How does a small protein grip a surface with few charges at its centre? The site on this CCL2-like lectin domain-containing protein from Pleurotus offers methionine, aromatic rings and glycine-rich loops, with some charged residues around them. A binder must cover nonpolar surface while satisfying exposed backbone groups.

Target: MVGHTSASASAMPNPGTYYIVNRVLSPAGQKLALTFNGERNTVTVTPLSSFHSQWCIRNYYDGATQSVSPASKSRLEIGMGPGTIRVLPPGAYVWTLRNTPSGATIQDGAVTVFWGLSDANIDQEVAFGDEDERGNQRWILIPV

Starting binder, 70 residues: MTFYRLASAYRLDGRWYRVDSELDEDTGEFSAEIALVDPDADLVPASPEAVEALRPRALEAMRRRVERGR

Co-folded model of the target and the binder:
């Protein structure tokens, strides 16, 4: 067993296709998966399903940031709404994704705000927030 | 020939701004495009007041990014 790969796990996630699931479960114990709701719509969380919950993560050319696209519409990218994330036409919007022991964080390029949930409910919009100690700003990346 | 690019989310006076900044490390040229994000996620040019308030923060964030990347 080689323990040295765990040190690199604090680095950027590998490019690939993933379900992106919040660390916090719904009140009913359901996994809350990042969900594509169509172009220009907010991204929400819904119970894990295969159809609209798959996302392509790609490294950006700077080697430090990533793009996130719905697998079903890989030309679109998650971008910025006002306090929320939305799937938008391509526009070179990039995110800072980093593994931590408690799950991945996803932040803006300046590493100032976090993707998170204000409530762990089905259909909750994913929003930007300052760092807090709740687990709702941590995401589990499940390779497809 | 190192070129840095950040896309950042800033909150100012209850409004959200997208700041796209770039630095050409070879020339030292820094630029920032600062836009208000409206309710439909359209980008609207930021007021001069907002640009004055946010550009220094964007420059500082870029400086930190470059230092961490070295």
């Amino acid at each position: 067993m080689v323990g040295h790969t765990s040190a690199s796990a604090s680095a950027m996630p590998n490019p690939g296709t993933y379900y992106i699931v919040n660390r916090v479960l719904s009140p009913a114990g359901q996994k809350l998966a990042l969900t594509f709701n169509g172009e220009r719509n907010t991204v929400t969380v819904t119970p894990l399903s295969s159809f609209h919950s798959q996302w392509c993560i790609r490294n950006y050319y700077d080697g430090a940031t990533q793009s996130v696209s719905p697998a079903s519409k890989s030309r679109l990218e998650i971008g910025m709404g006002p306090g929320t994330i939305r799937v938008l036409p391509p526009g070179a919007y990039v995110w800072t994704l980093r593994n931590t022991p408690s799950g991945a964080t996803i932040q803006d390029g300046a590493v100032t705000v976090f993707w998170g949930l204000s409530d762990a409910n089905i259909d909750q919009e994913v929003a930007f927030g300052d760092e807090d100690e709740r687990g709702n700003q941590r995401w589990i990346l499940i390779p497809v | 020939m190192t070129f840095y690019r950040l896309a950042s989310a800033y909150r100012l006076d209850g409004r959200w701004y997208r700041v796209d900044s770039e630095l050409d490390e070879d020339t030292g040229e820094f630029s920032a495009e600062i836009a208000l994000v409206d309710p439909d996620a359209d980008l609207v040019p930021a007021s001069p007041e907002a640009v004055e308030a946010l550009r220094p923060r964007a420059l500082e964030a870029m400086r930190r990014r470059v230092e961490r990347g070295r």

All structures and binding outcomes here are computed, and none has been tested experimentally. Each design edits the current lead, initially the starting binder, and is compared with it. Edited residues are the binder's; the residues they touch are the target's.

## Design 1

On the first strand, Leu6 rests on Gly109. Ala9 sits against Met80 and Phe128, its backbone hydrogen-bonding to Asp108 and Thr112. Should L6A+A9N go forward?

Result: No; predicted binding falls sharply. No reliable complex emerges. Asparagine may be too large or polar here, though shortening Leu6 could also matter.

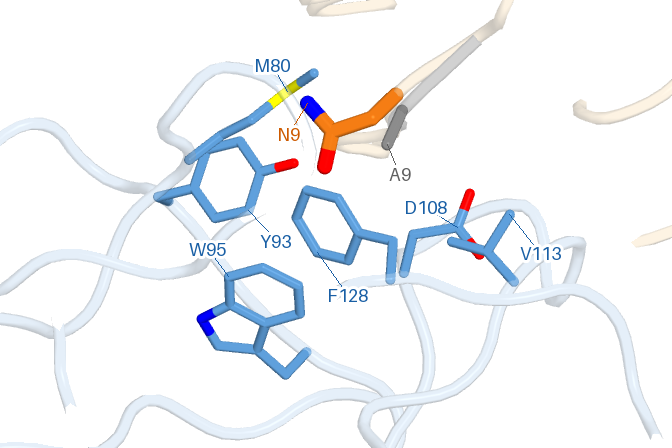
A9N overlaid on the earlier pose near target Met80 and Phe128, with the old side chain gray, the new orange and target residues blue. Only one of the repeated predictions is pictured each time, with dashes for its possible hydrogen bonds; only those that persist from model to model count as bonds in the text.

## Design 2

Trp16, on the second strand, covers Met80, Pro82, Gly83, Val113 and Phe128. Helical Arg68 grazes Val111. Is W16F+R68I a gain-of-binding variant?

Result: No, it loses much predicted binding. Phe16 reaches only Gly83 and Phe128, and Ile68 makes no lasting contact. The smaller ring probably leaves this patch underfilled.

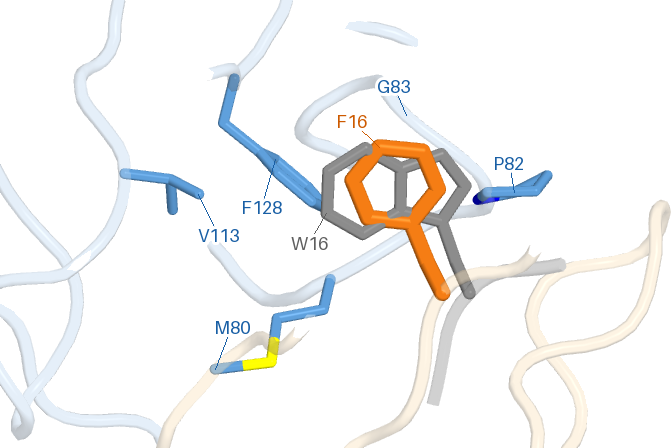
W16F beside target Met80, Pro82, Val113 and Phe128.

## Design 3

Second-strand Arg18 lies against Met80 and Tyr93 and hydrogen-bonds to Gly91's backbone. Fourth-strand Ala41 touches Arg86. Does R18H+A41Y give the target a stronger partner?

Result: No, a far weaker one in the model. His18 keeps the packing but misses Gly91, perhaps for lack of reach. Tyr41 adds Pro82, and binder Met1 meets Tyr61 and Asp62, but backbone bonds to Asp108 and Arg86 disappear.

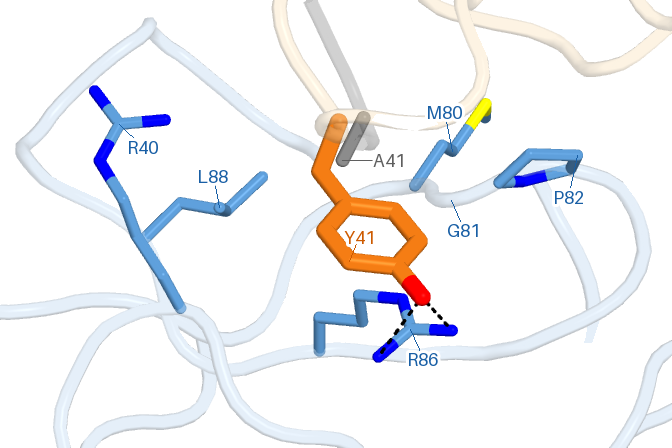
A41Y near target Pro82, Arg86 and Leu88.

## Design 4

First-strand Tyr10 brushes Ala110; helical Arg65 brushes Asp62 and Ala64. Does Y10W+R65L gain or lose affinity?

Result: It loses predicted affinity heavily. Trp10 lies against Ala110 and Thr112, Leu65 skims Ala64 and Thr65, and binder Ser8 loses its hydrogen bond to Ala110. Removing a positive charge near Asp62 may contribute.

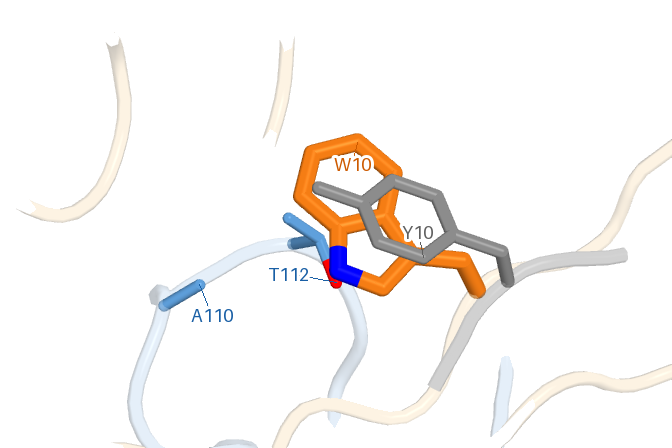
Y10W beside target Ala110 and Thr112.

## Design 5

Ala9 nestles against Met80 and Phe128, while fourth-strand Asp42 forms a salt bridge with target Arg40. Is binding impaired by A9L+D42P?

Result: Yes, severely, the model predicts, finding no dependable pose. Leucine may crowd position 9, while proline removes the charge and could distort the strand.

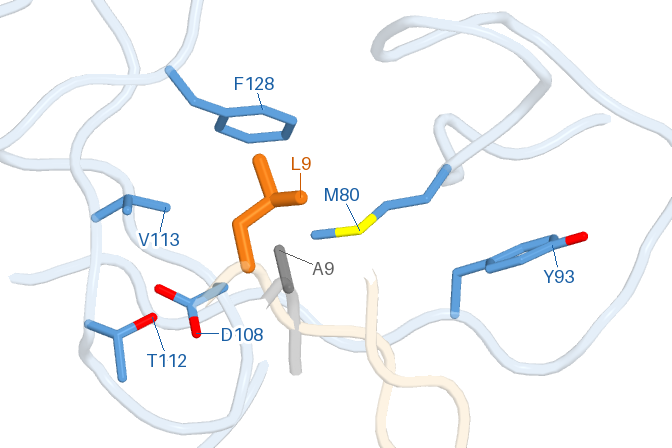
A9L among target Met80, Asp108 and Phe128.

## Design 6

Ala9's methyl group meets Met80 and Phe128, and neighbouring Tyr10 grazes Ala110. Does A9G+Y10W make the binder stick better?

Result: No, predicted binding is much worse. Gly9 barely reaches the target, although Trp10 hydrogen-bonds to Thr112 and binder Arg18 and Arg65 add contacts. Glycine may leave a gap and loosen the strand, but Y10W appears in both this loss and Design 4.

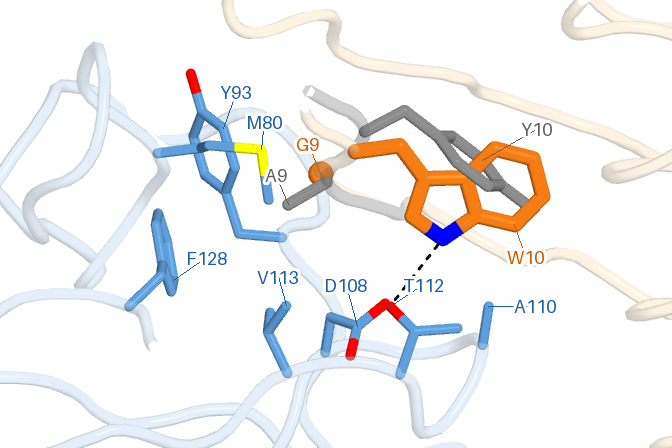
A9G+Y10W near target Met80, Ala110, Thr112 and Phe128.

## Design 7

Ala9 contacts Met80 and Phe128, and Ala41 contacts Arg86. Should A9S+A41N be taken forward?

Result: No; it seems to undermine modelled binding badly, leaving no trustworthy pose. Both edits put polar groups where methyls packed, which may cost water interactions without replacing them.

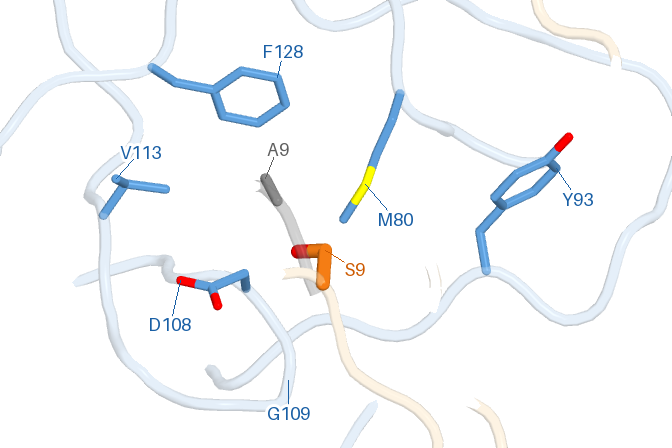
A9S near target Met80, Asp108 and Phe128.

## Design 8

First-strand Ser8 touches Ala110 and hydrogen-bonds to its backbone. Third-strand Val37 covers Met80, Gly81 and Pro82. Does S8A+V37I count as a gain-of-binding variant?

Result: Yes, it gains predicted binding and becomes the current lead. Ala8 lightly touches Met80, Asp108 and Ala110, Ile37 keeps valine's partners, and binder Arg65 gains a hydrogen bond to Asp62's backbone. Isoleucine may fill the space better, though neither edit is tested alone.

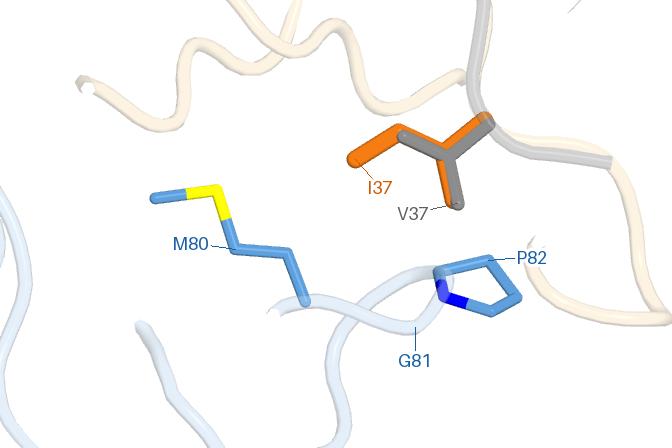
V37I against target Met80, Gly81 and Pro82.

## Design 9

First-strand Arg11 has no stable target contact. Arg65 now holds Asp62 through packing, a salt bridge and a hydrogen bond. Does R11Y+R65K make a stronger partner?

Result: No, a much weaker one is predicted, with no credible pose. Lysine keeps the charge but may not reproduce arginine's hydrogen-bond geometry; Tyr11's role is unknown.

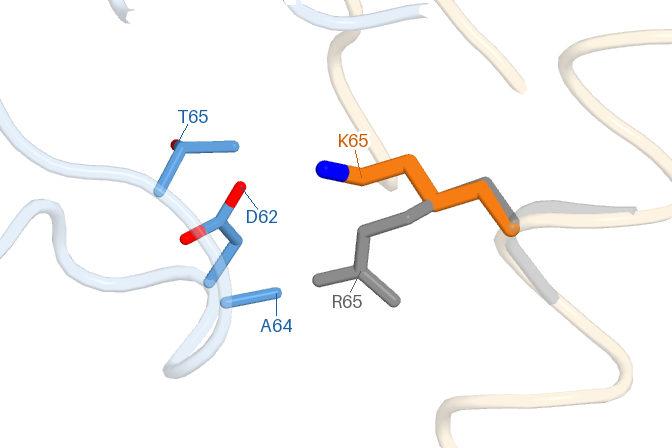
R65K overlaid on the earlier pose near target Asp62, Ala64 and Thr65.

## Design 10

Arg18 lies along Met80 and Tyr93, hydrogen-bonding to Tyr93 and Gly91's backbone. Ala41 meets Arg86. Does affinity rise or fall with R18Y+A41V?

Result: Predicted affinity falls steeply, and the binder's placement is uncertain. A rigid ring probably cannot mimic arginine's flexible reach, and valine may crowd position 41.

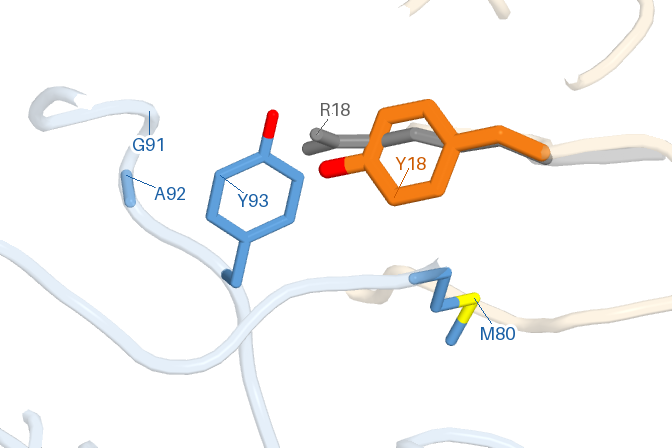
R18Y near target Met80, Gly91 and Tyr93.

## Design 11

Met1, at the binder's tip, has no lasting target contact. Loop residue Pro39 hydrogen-bonds through its backbone to Arg86. Does M1G+P39A impair binding?

Result: Not at all; predicted binding is enhanced, and this becomes the current lead. Gly1 stays clear of the target and Ala39 keeps the bond. The contacts do not explain the gain.

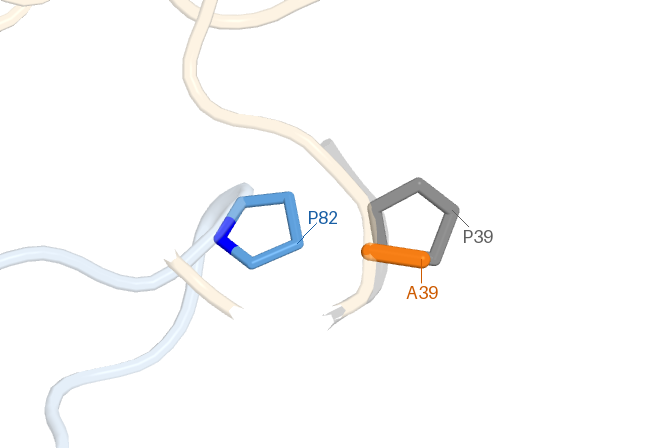
P39A near target Pro82.

## Design 12

Ala8 skims Met80, Asp108 and Ala110; helical Arg64 skims Ala110 and Thr112. Does the binder hold on better with A8R+R64S?

Result: No, computed binding is far worse. Arg8 presses on Ala110 and Ser64 loses touch. Binder Ala9 loses Met80 and its Asp108 bond, and Trp16 loses Val113, suggesting that bulk at position 8 displaces the sheet.

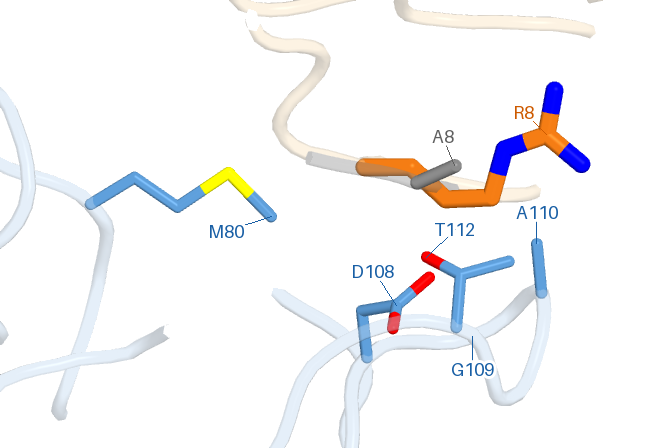
A8R near target Asp108, Gly109 and Ala110.

## Design 13

Ala8 lightly meets Met80, Asp108 and Ala110, and third-strand Asp38 grazes Pro82. Should A8V+D38W be adopted?

Result: No; expected binding drops greatly. Val8 rests on Ala110, while Trp38 still only grazes Pro82. Binder Arg18 loses a bond to Ala92's backbone, and Ala41 loses Arg86. Again, position 8 may have little room.

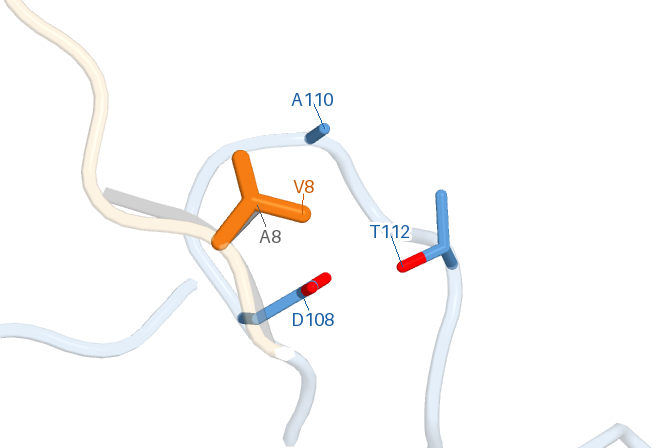
A8V beside target Asp108, Ala110 and Thr112.

## Design 14

Ala9 touches Met80 and Phe128, with a backbone bond to Asp108. Fourth-strand Leu43 brushes Tyr93. Is A9S+L43F a gain-of-binding variant?

Result: No, the predicted loss is large. Ser9 keeps the packing, but its backbone bonds to Thr112 instead. Phe43 skims Met80 and Tyr93, and binder Arg18 loses its Ala92 bond. A hydroxyl may suit this nonpolar spot poorly.

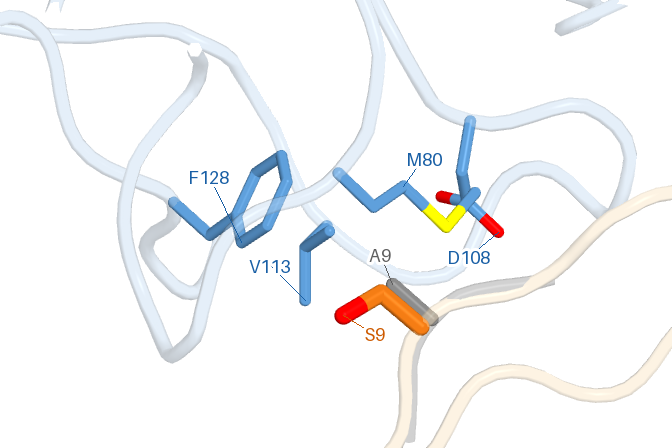
A9S among target Met80, Asp108, Val113 and Phe128.

## Design 15

Trp16 spans Pro82, Gly83, Val113 and Phe128, while Ala41 meets Arg86 and Leu88. Does W16Q+A41W offer the target a stronger partner?

Result: No, a far weaker one by prediction, with no convincing complex. Glutamine gives up the broad aromatic face, and tryptophan may not fit at position 41.

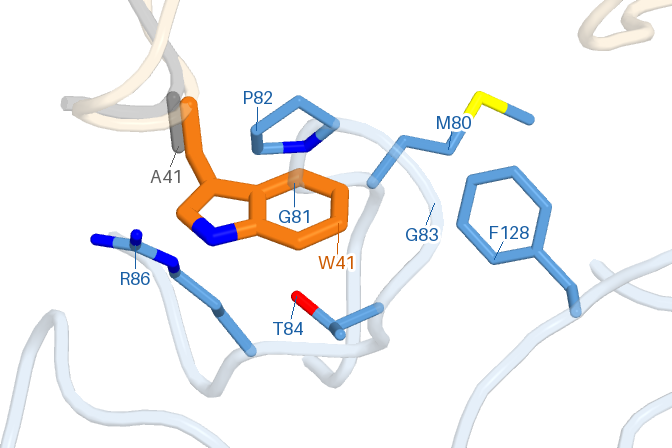
A41W overlaid on the earlier pose near target Pro82, Arg86 and Phe128.

## Design 16

On the first strand, Phe3 has no persistent target contact, and Ala7 forms a backbone-to-backbone hydrogen bond with Gly109. Does F3I+A7L gain or lose affinity?

Result: It gains predicted affinity and becomes the current lead. Leu7 keeps the bond and reaches Met80 and Tyr93, while Ile3 stays off the target. Binder Arg5 adds packing on Tyr60 and Ala92 and takes over Arg18's bond to Ala92. Leucine plausibly fills vacant nonpolar space, although Ile3 could help indirectly.

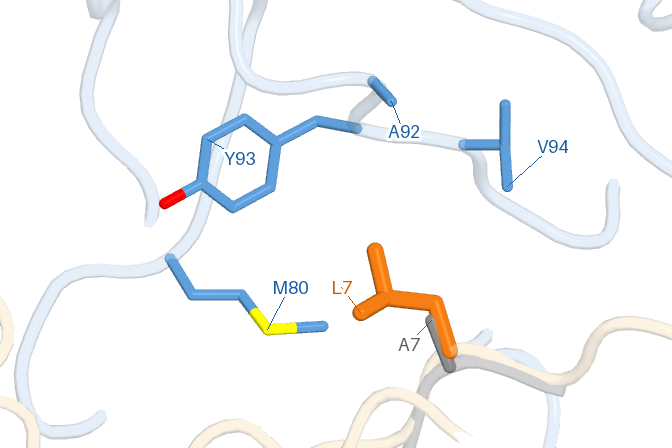
A7L beside target Met80, Ala92, Tyr93 and Val94.

## Design 17

Asp38 grazes Pro82, and terminal Arg70 grazes Gly63, Ala64 and Arg98. Is binding impaired by D38L+R70H?

Result: No, predicted binding is about the same, and the current lead stays. Leu38 still skims Pro82, His70 has no stable contact, and binder Ala41 loses Arg86. Both edited positions appear peripheral.

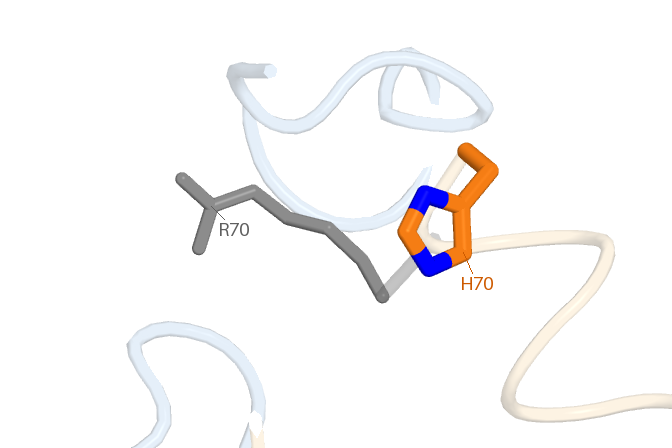
R70H with the old binder overlaid on the new pose and no target residue close enough to draw.

## Design 18

Ala9 sits against Met80 and Phe128 and bonds to Asp108; Asp42 pairs with target Arg40. Does A9W+D42L make the binder stick better?

Result: No, modelled binding is much worse. Trp9 contacts Met80, Tyr93, Trp95 and Asp108 but loses Phe128 and the backbone bond, and Leu42 abandons the salt bridge. Binder Ala8, Trp16 and Arg65 gain contacts while Arg5 and Leu6 lose some, suggesting that the large ring shifts the interface.

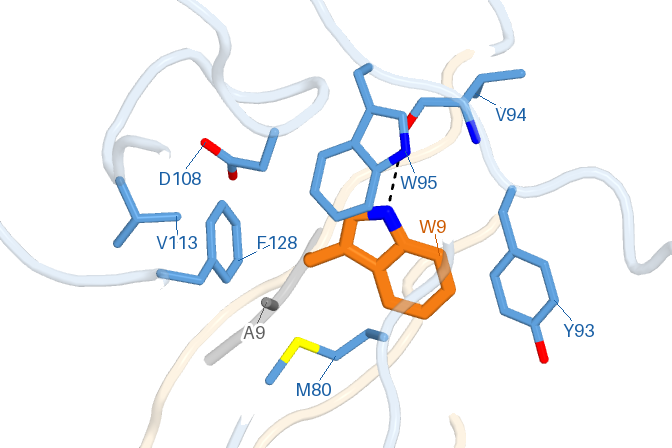
A9W among target Met80, Tyr93, Trp95 and Phe128.

## What this target wants

Design 16 is the best overall, carrying M1G+F3I+A7L+S8A+V37I+P39A. Its predicted binding is far better than the starting binder's, and its interface is modelled with confidence.

Final binder: GTIYRLLAAYRLDGRWYRVDSELDEDTGEFSAEIALIDADADLVPASPEAVEALRPRALEAMRRRVERGR

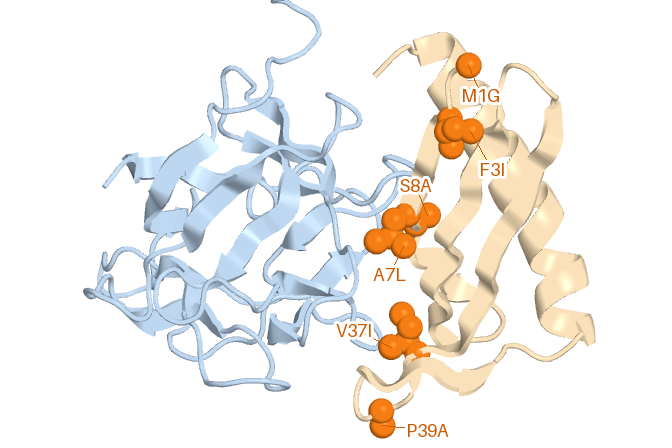
The final complex, with the target pale blue, the binder pale orange and side chains changed from the start as orange spheres.

The predictions favor a nonpolar core around target Met80, built from binder Leu7, Ala9, Ile37 and Arg18's long stem, with Trp16 spanning the neighbouring Pro82, Val113 and Phe128. Binder Leu6 covers Gly109 and Ala110. The backbones of binder residues 7, 9, 39 and 40 hydrogen-bond to target Gly109, Asp108, Arg86 and Arg40, respectively.

Around that core, they favor binder Arg5 reaching Tyr60 and Ala92, Arg18 reaching Gly91, and acidic Asp42 facing Arg40. Arginine also looks worth keeping at position 65, near target Asp62.

They favor alanine at binder positions 8, 9 and 41, and argue against adding bulk there, putting glycine or a polar group at 9, shrinking Trp16 or replacing Arg18 with a ring. Because every design changes two residues, each of these preferences remains an inference.